Minibinder design against a DUF1425 domain-containing protein

The target is a DUF1425 domain-containing protein from an unclassified member of candidate division Zixibacteria.

Target sequence: MIFITFILNSACMFTATQVKRTPIELTHPVVYKELSLKPQVGVLKTEDDIVNGLLQAKVILKNMVNWTVNCEVKVKFRDKDGFDLEDPWGWFPLTLESSELKTFTRIAPSPEAVNYTVIIQKASIDR

Starting binder: SSEEEAIEALIEMLYGILLMLLEQLQEVKKLPSNSKAKKEAIRILEDRIKFVEDTLDYIKENNQ

Backbone model:
Amino acid sequence: MIFITFILNSACMFTATQVKRTPIELTHPVVYKELSLKPQVGVLKTEDDIVNGLLQAKVILKNMVNWTVNCEVKVKFRDKDGFDLEDPWGWFPLTLESSELKTFTRIAPSPEAVNYTVIIQKASIDR
Amino acid sequence: SSEEEAIEALIEMLYGILLMLLEQLQEVKKLPSNSKAKKEAIRILEDRIKFVEDTLDYIKENNQ
Repeated sequence: MIFITFILNSACMFTATQVKRTPIELTHPVVYKELSLKPQVGVLKTEDDIVNGLLQAKVILKNMVNWTVNCEVKVKFRDKDGFDLEDPWGWFPLTLESSELKTFTRIAPSPEAVNYTVIIQKASIDR
Repeated sequence: SSEEEAIEALIEMLYGILLMLLEQLQEVKKLPSNSKAKKEAIRILEDRIKFVEDTLDYIKENNQ
């Protein structure tokens, strides 16, 4: 009984982010390949820019726990029809110390990119 | 609906359990030796974490 009450009170902020959108706004989903990372690594903010005609994703990540978290991050870009573009970058290893904020930046591989998904997985050593 | 609210409450509960197990795992990992007991405790905790992850994945796949 105590665990159920504690869980309900502590877990509410880890639910999937719901963002109200107009037809011209873009949503940037965050996908955790291992759901145990969701309470550990928060995506606080994404910032979009255009650099030399290419979409740039700036992803602000936070370690939500009081221990060091090792993970891997990538950004998957999509065209206007929702199709994934080829990813030339692959996974980037990231180490976050307790409560640390880090910015992760990726530039789209081509001008067709209009949206993206942030994907987070366990570091290869933890798989 | 009340069903959707109950499912969201269950998901929140499972993430709370998951965080608790992760905290326990960190405490066991801090133990200074690599005894059989430590290794077994890590294995058990990792198995429980995987079980909760799989349960969450199942709920998400079946309640879209």

All structures and effects described here are predictions from a structural model, plausible but not verified by experiment.

1. The first candidate combines E12Q, L22M and D57N, and is predicted to diminish binding sharply. The binder takes a different pose, although its Met22, in helix 1, lies against the target's Gln40 and Trp67 just as Leu22 does. Gln12 loses a marginal contact with target Cys12, while position 57 still grazes target Leu35. These small differences do not explain the loss, and the starting design remains the current lead.

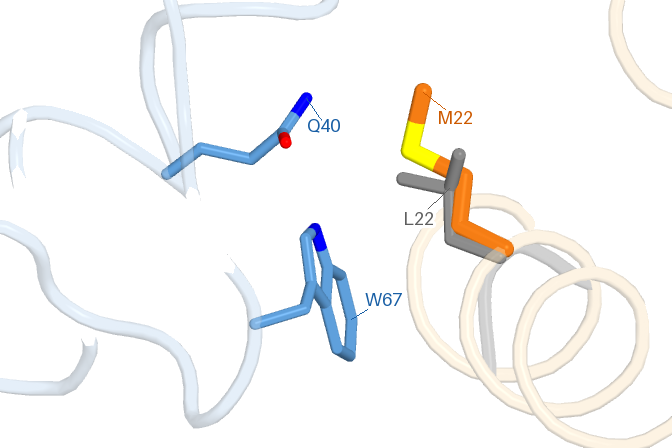
L22M beside target Gln40 and Trp67, with the old side chain gray, the new one orange and the target's residues blue. In every panel, a dashed line is a polar contact in that particular model; the discussion ignores those that don't recur across predictions.

2. The replacement K60I, in helix 2, is predicted to boost binding. Lys60 has no lasting contact with the target, whereas Ile60 just reaches target Leu35. The pose shifts, and the binder's Asp57 settles against that same leucine. A nonpolar side chain probably suits this neighbor better than a charged one, though the shift may matter as much. K60I is carried forward in the current lead.

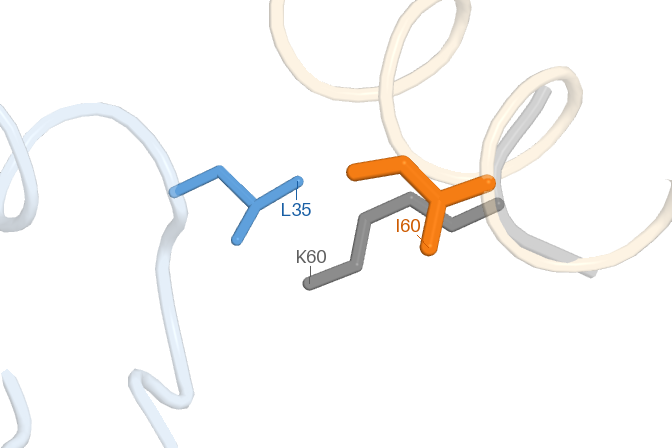
K60I beside target Leu35.

3. L18K is predicted to be severely damaging. In the current lead, Leu18 of helix 1 rests against target Ser36; with lysine there, the model finds no reliable pose. A likely reason is that this site needs leucine's compact nonpolar shape, and burying a charge in its place is costly. The replacement is dropped.

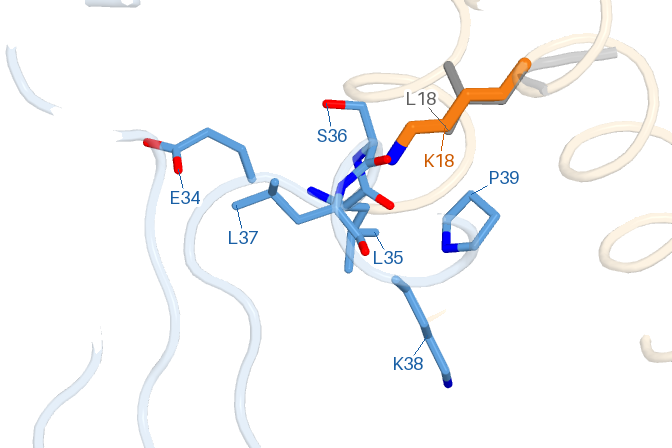
L18K overlaid on the earlier pose, with target residues Glu34 through Pro39.

4. L31S is predicted to be tolerated, with essentially no change. Position 31 lies in the binder's loop, and neither leucine nor serine keeps a contact with the target, which may be why it accepts a small polar residue. The current lead retains Leu31.

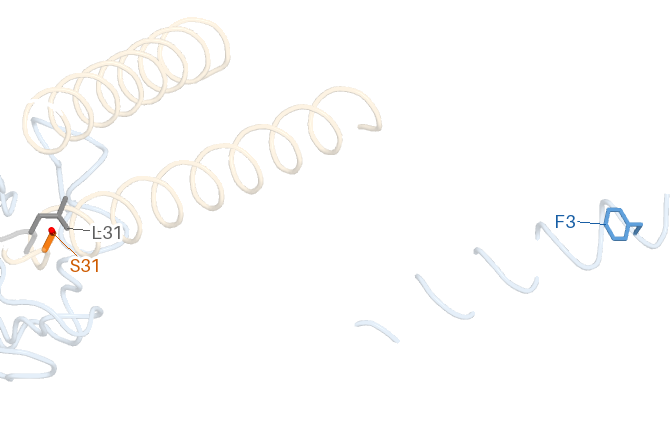
L31S with target Phe3.

5. Together, L18F, Q26N and E53D are predicted to diminish binding greatly. No dependable pose remains. In the current lead, Leu18 meets target Ser36, Gln26 lies against target Trp67, and Glu53 of helix 2 hydrogen-bonds to Ser36, including its backbone. Phenylalanine adds bulk, while asparagine and aspartate each shorten a side chain by one carbon. Either crowding or lost reach could be responsible, and none of the replacements is kept.

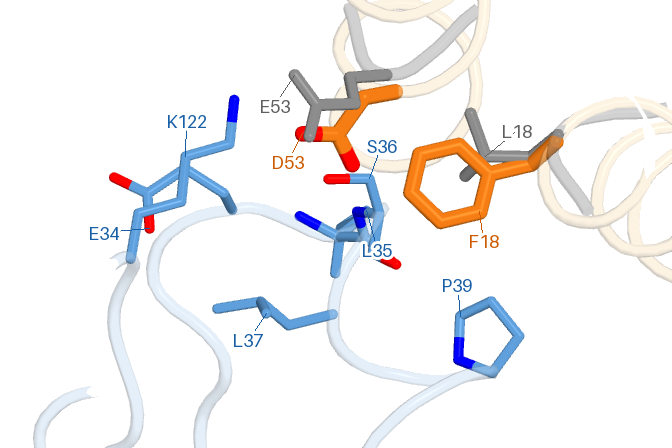
E53D and L18F overlaid on the earlier pose, with target Glu34, Leu35, Ser36, Leu37, Pro39 and Lys122.

6. The candidate carrying I11K, L22S and K36P is predicted to be advantageous. Where Leu22 leans on target Gln40 and Trp67, Ser22 offers a hydroxyl that hydrogen-bonds to Gln40. Binder positions 11 and 36 have no stable target contact before or after. As the pose shifts, the binder's Lys29 forms a salt bridge with target Asp126, Glu53 comes against target Glu34, and Asp57 loosens from target Leu35. The new polar contacts could explain the gain, but no single replacement can be credited. All three enter the current lead.

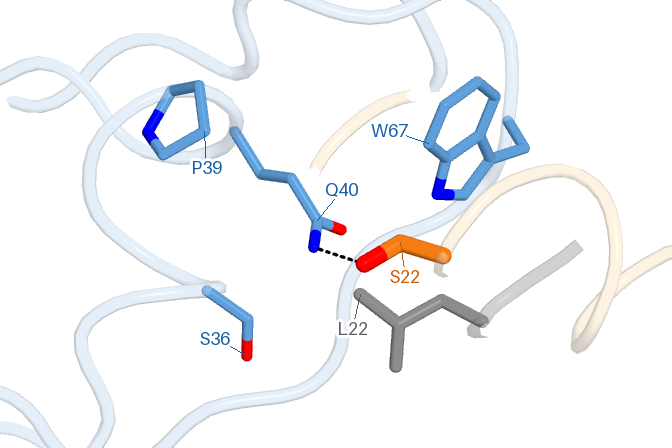
L22S among target Ser36, Pro39, Gln40 and Trp67.

7. With L19F, binding is predicted to diminish drastically. Leu19, in helix 1, sits against the rings of target Pro39 and Trp67, and the phenylalanine variant has no convincing pose. Since both side chains are hydrophobic, the site appears to select for size and shape as well. Leu19 stays.

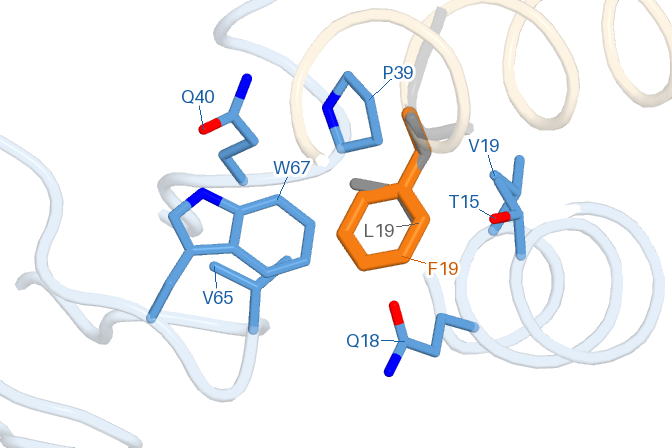
L19F overlaid on the earlier pose, with nearby target residues including Pro39, Gln40, Val65 and Trp67.

8. Pairing E23F with E53H is predicted to be highly damaging. The binder's Glu23 lies against target Trp67, while Glu53 runs along target Glu34, Leu35 and Ser36 and hydrogen-bonds to the serine. With rings at both positions, the model cannot place the binder reliably. Histidine probably cannot reproduce the carboxylate's bonding geometry, but Phe23 may also contribute. Both are discarded.

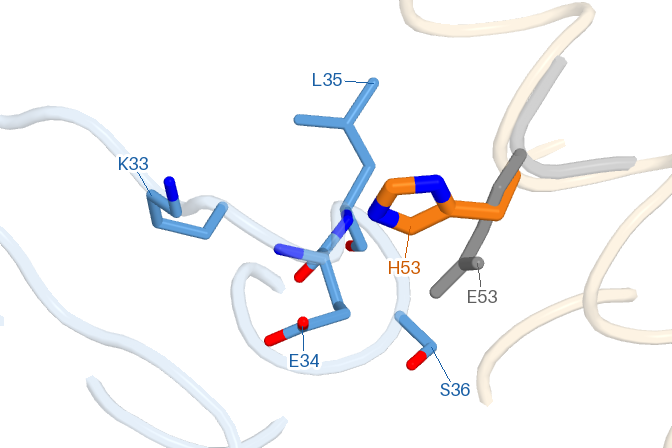
E53H overlaid on the earlier pose, with target Lys33, Glu34, Leu35 and Ser36.

9. The combination of L18Y, Q24K and L45M is predicted to diminish binding. Leu18 contacts target Leu35 and Ser36 in the current lead, but Tyr18, in a different pose, rests on target Gln40 and hydrogen-bonds to it. Binder positions 24 and 45 remain out of contact. The new bond apparently does not make up for the original arrangement, although the tyrosine's effect is not isolated. The current lead is unchanged.

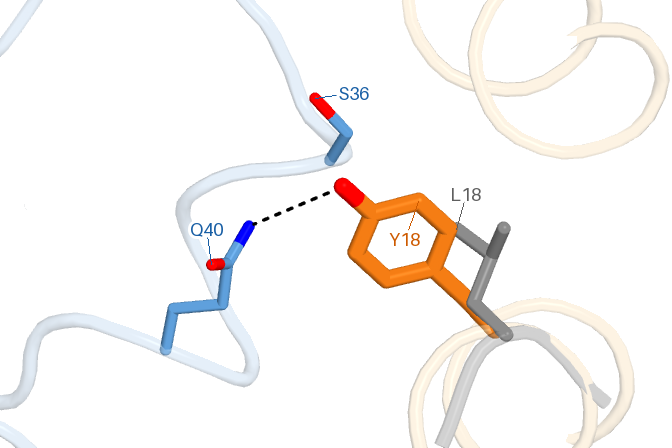
L18Y with target Ser36 and Gln40.

10. For L19S, L45E and L56Q together, the prediction is heavily diminished binding. The candidate has no trustworthy pose. Serine is probably too small and polar to replace Leu19 against target Pro39 and Trp67. In helix 2, Leu45 makes no sustained target contact and Leu56 only brushes target Leu35, but making them polar could also unsettle the binder's fold. All three leucines are retained.

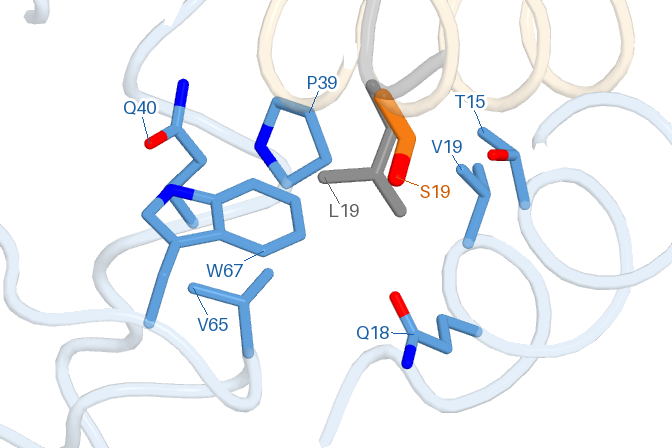
L19S overlaid on the earlier pose, with nearby target residues including Pro39 and Trp67.

11. Y15E, Q24W and R48E are jointly predicted to be very damaging. In the current lead, Tyr15 of helix 1 lies on target Lys38 and Pro39, while the binder's Gln24 and Arg48 are not engaged. After the replacements, no pose is well supported. Losing the aromatic face that covers the proline ring and the lysine's carbon chain is a plausible cause, though not separable from the other changes. The candidate is set aside.

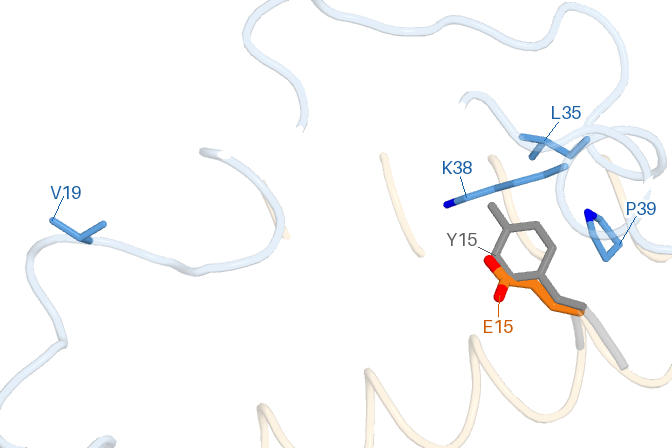
Y15E with target Val19, Leu35, Lys38 and Pro39.

12. On its own, E53R is predicted to diminish binding severely. Glu53's hydrogen bonds to target Ser36 give way to a complex the model cannot resolve with confidence. Arginine is longer, oppositely charged and a hydrogen-bond donor, so the result suggests a need for glutamate's particular reach and accepting oxygens, even with acidic target Glu34 nearby. Glu53 is kept.

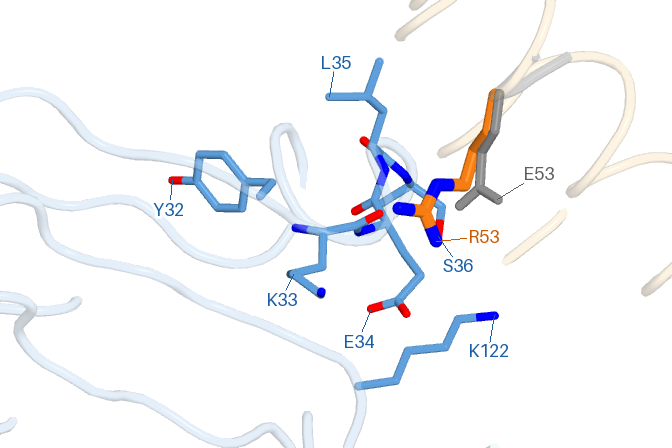
E53R overlaid on the earlier pose, with target Tyr32 through Ser36 and Lys122.

13. The single replacement L18S is predicted to be strongly damaging. The pose shifts, and Ser18 keeps none of leucine's contact with target Leu35 and Ser36. Taken with the lysine and aromatic variants, this suggests that the position needs a medium-sized aliphatic side chain. The current lead keeps Leu18.

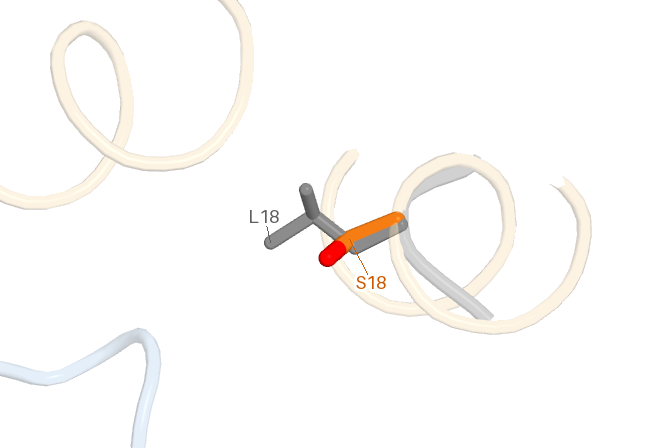
L18S, with no target residue near enough to be drawn.

14. L19Q is predicted to diminish binding by a wide margin. Leu19's contact with target Pro39 and Trp67 is lost, and no credible pose emerges. Glutamine is close to leucine in size, so its polar amide and different shape are the likely mismatch with these rings. It is not adopted.

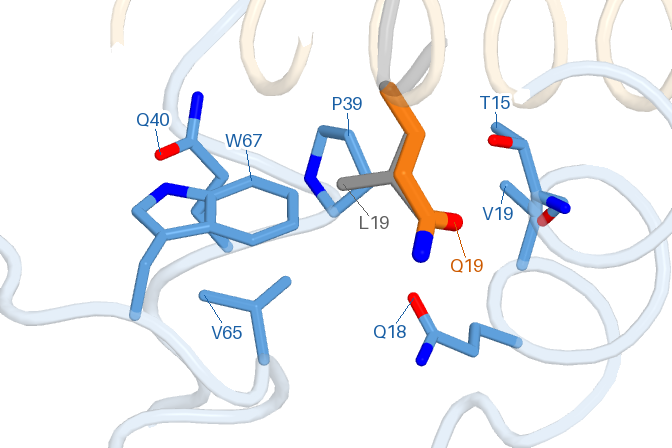
L19Q overlaid on the earlier pose, with nearby target residues including Pro39, Val65 and Trp67.

15. A candidate with L19R, M20I and E53Q is predicted to be severely damaging to binding. Its placement on the target is uncertain. Arginine puts a charge where Leu19 meets target Pro39 and Trp67, and glutamine neutralizes the carboxylate that bonds to target Ser36; the binder's Met20 has no steady contact to lose. Given the other results at position 19, arginine alone might suffice, so the effect of E53Q remains open. Nothing is carried forward.

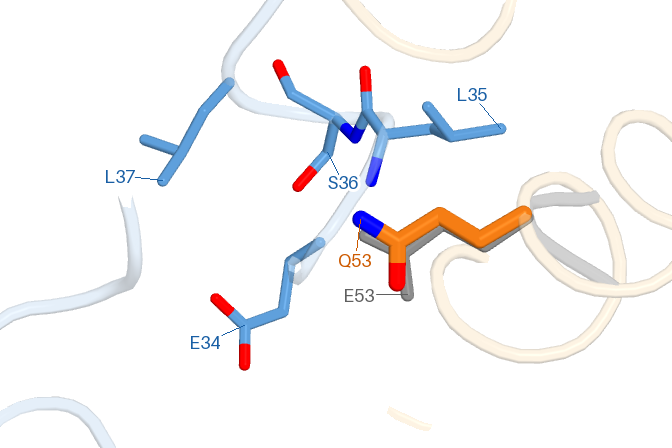
E53Q overlaid on the earlier pose, with target Glu34, Leu35, Ser36 and Leu37.

16. A9E with Q24M is predicted to be tolerated, leaving binding about the same. The pose shifts, but neither of these helix 1 positions holds a target contact before or after, consistent with the lack of effect. The current lead stands.

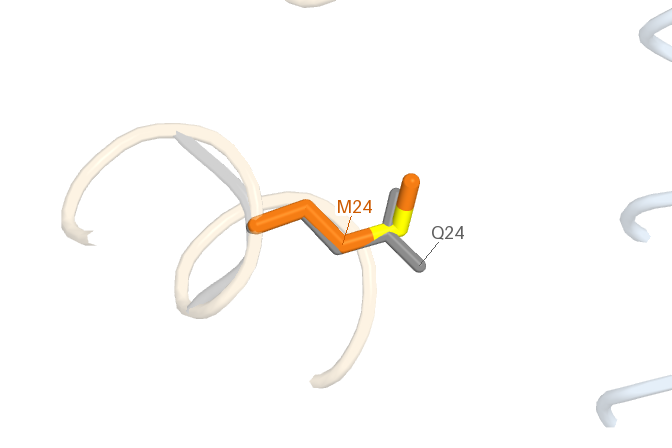
Q24M, with no target residue within drawing range.

17. M20V is predicted to be neutral for binding. Although it follows Leu19 in helix 1, position 20 does not engage the target steadily as methionine or valine, so the smaller side chain seems to cost nothing. Met20 remains in the current lead.

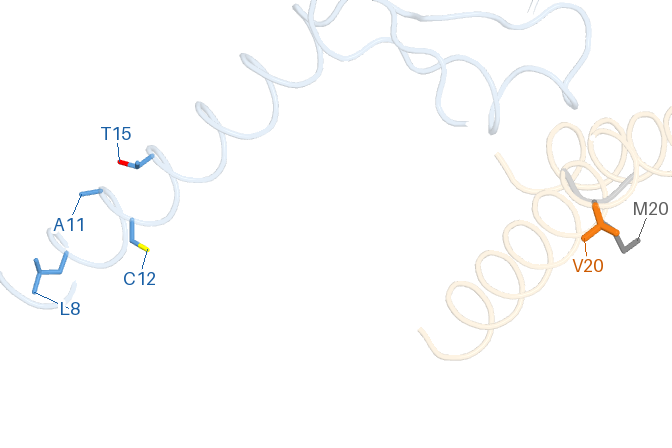
M20V with target Leu8, Ala11, Cys12 and Thr15.

18. The replacements E23Q and D57Q are predicted to boost binding. Gln23 lies against target Trp67 as Glu23 does, and Gln57 skims target Leu35 as Asp57 does, so the contacts do not explain the gain. Removing negative charge beside nonpolar side chains may help, but neither replacement is tested alone, and the neutral Asn57 appears in the unfavorable first candidate. Both glutamines are carried forward.

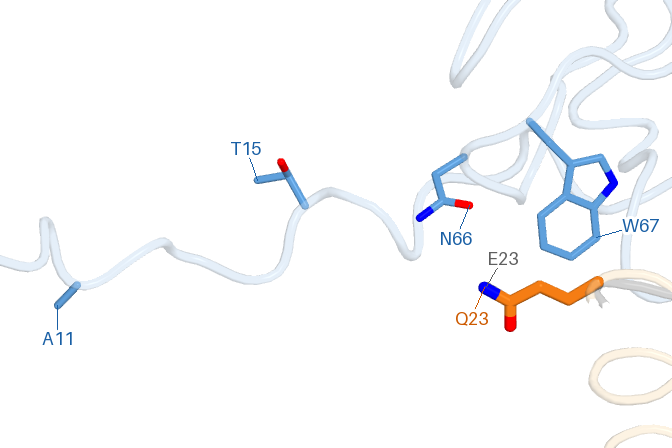
E23Q with target Ala11, Thr15, Asn66 and Trp67.

Candidate 18 is the best design overall. It differs from the start by I11K, L22S, E23Q, K36P, D57Q and K60I, has a confidently modelled interface, and is predicted to bind far better.

Final binder: SSEEEAIEALKEMLYGILLMLSQQLQEVKKLPSNSPAKKEAIRILEDRIKFVEDTLQYIIENNQ

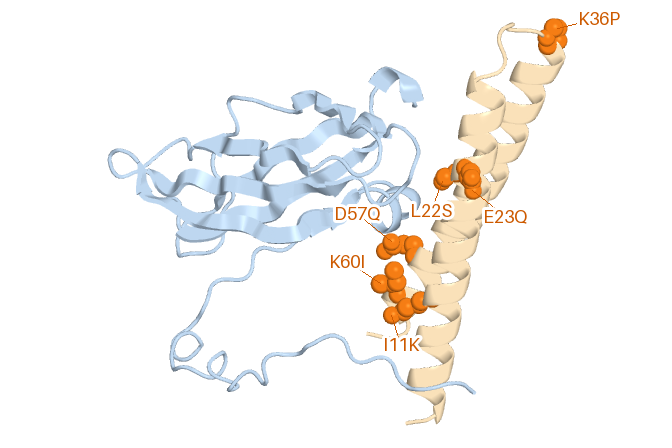
The final complex, with the target pale blue, the binder pale orange and the side chains that differ from the start as orange spheres.

Against this target, the predictions favor a nonpolar center on binder helix 1. Leu18 covers target Leu35 and Ser36, and Leu19 covers target Pro39 and Trp67. Both appear to need a medium-sized aliphatic side chain, as every smaller, polar, charged or aromatic alternative tried belongs to a candidate with weaker predicted binding. Tyr15 adds an aromatic surface against target Leu35, Lys38 and Pro39, though it is never varied alone. On helix 2, the predictions favor glutamate at position 53 to hydrogen-bond with target Ser36, and Leu56 sits against target Leu35.

Around this center, the favored design has a small hydroxyl at position 22 for target Gln40, neutral glutamines at 23 and 26 against target Trp67, and Lys29 paired with target Asp126, although their separate contributions are unknown. Uncharged Gln57 and Ile60 lie at the margin, and only the isoleucine's predicted benefit is isolated. Binder positions 9, 20, 24 and 31 accept some change without predicted gain. The changes to avoid are those that replace Leu18 or Leu19, reverse the charge at position 53 or, less certainly, otherwise alter Glu53 or remove the ring of Tyr15.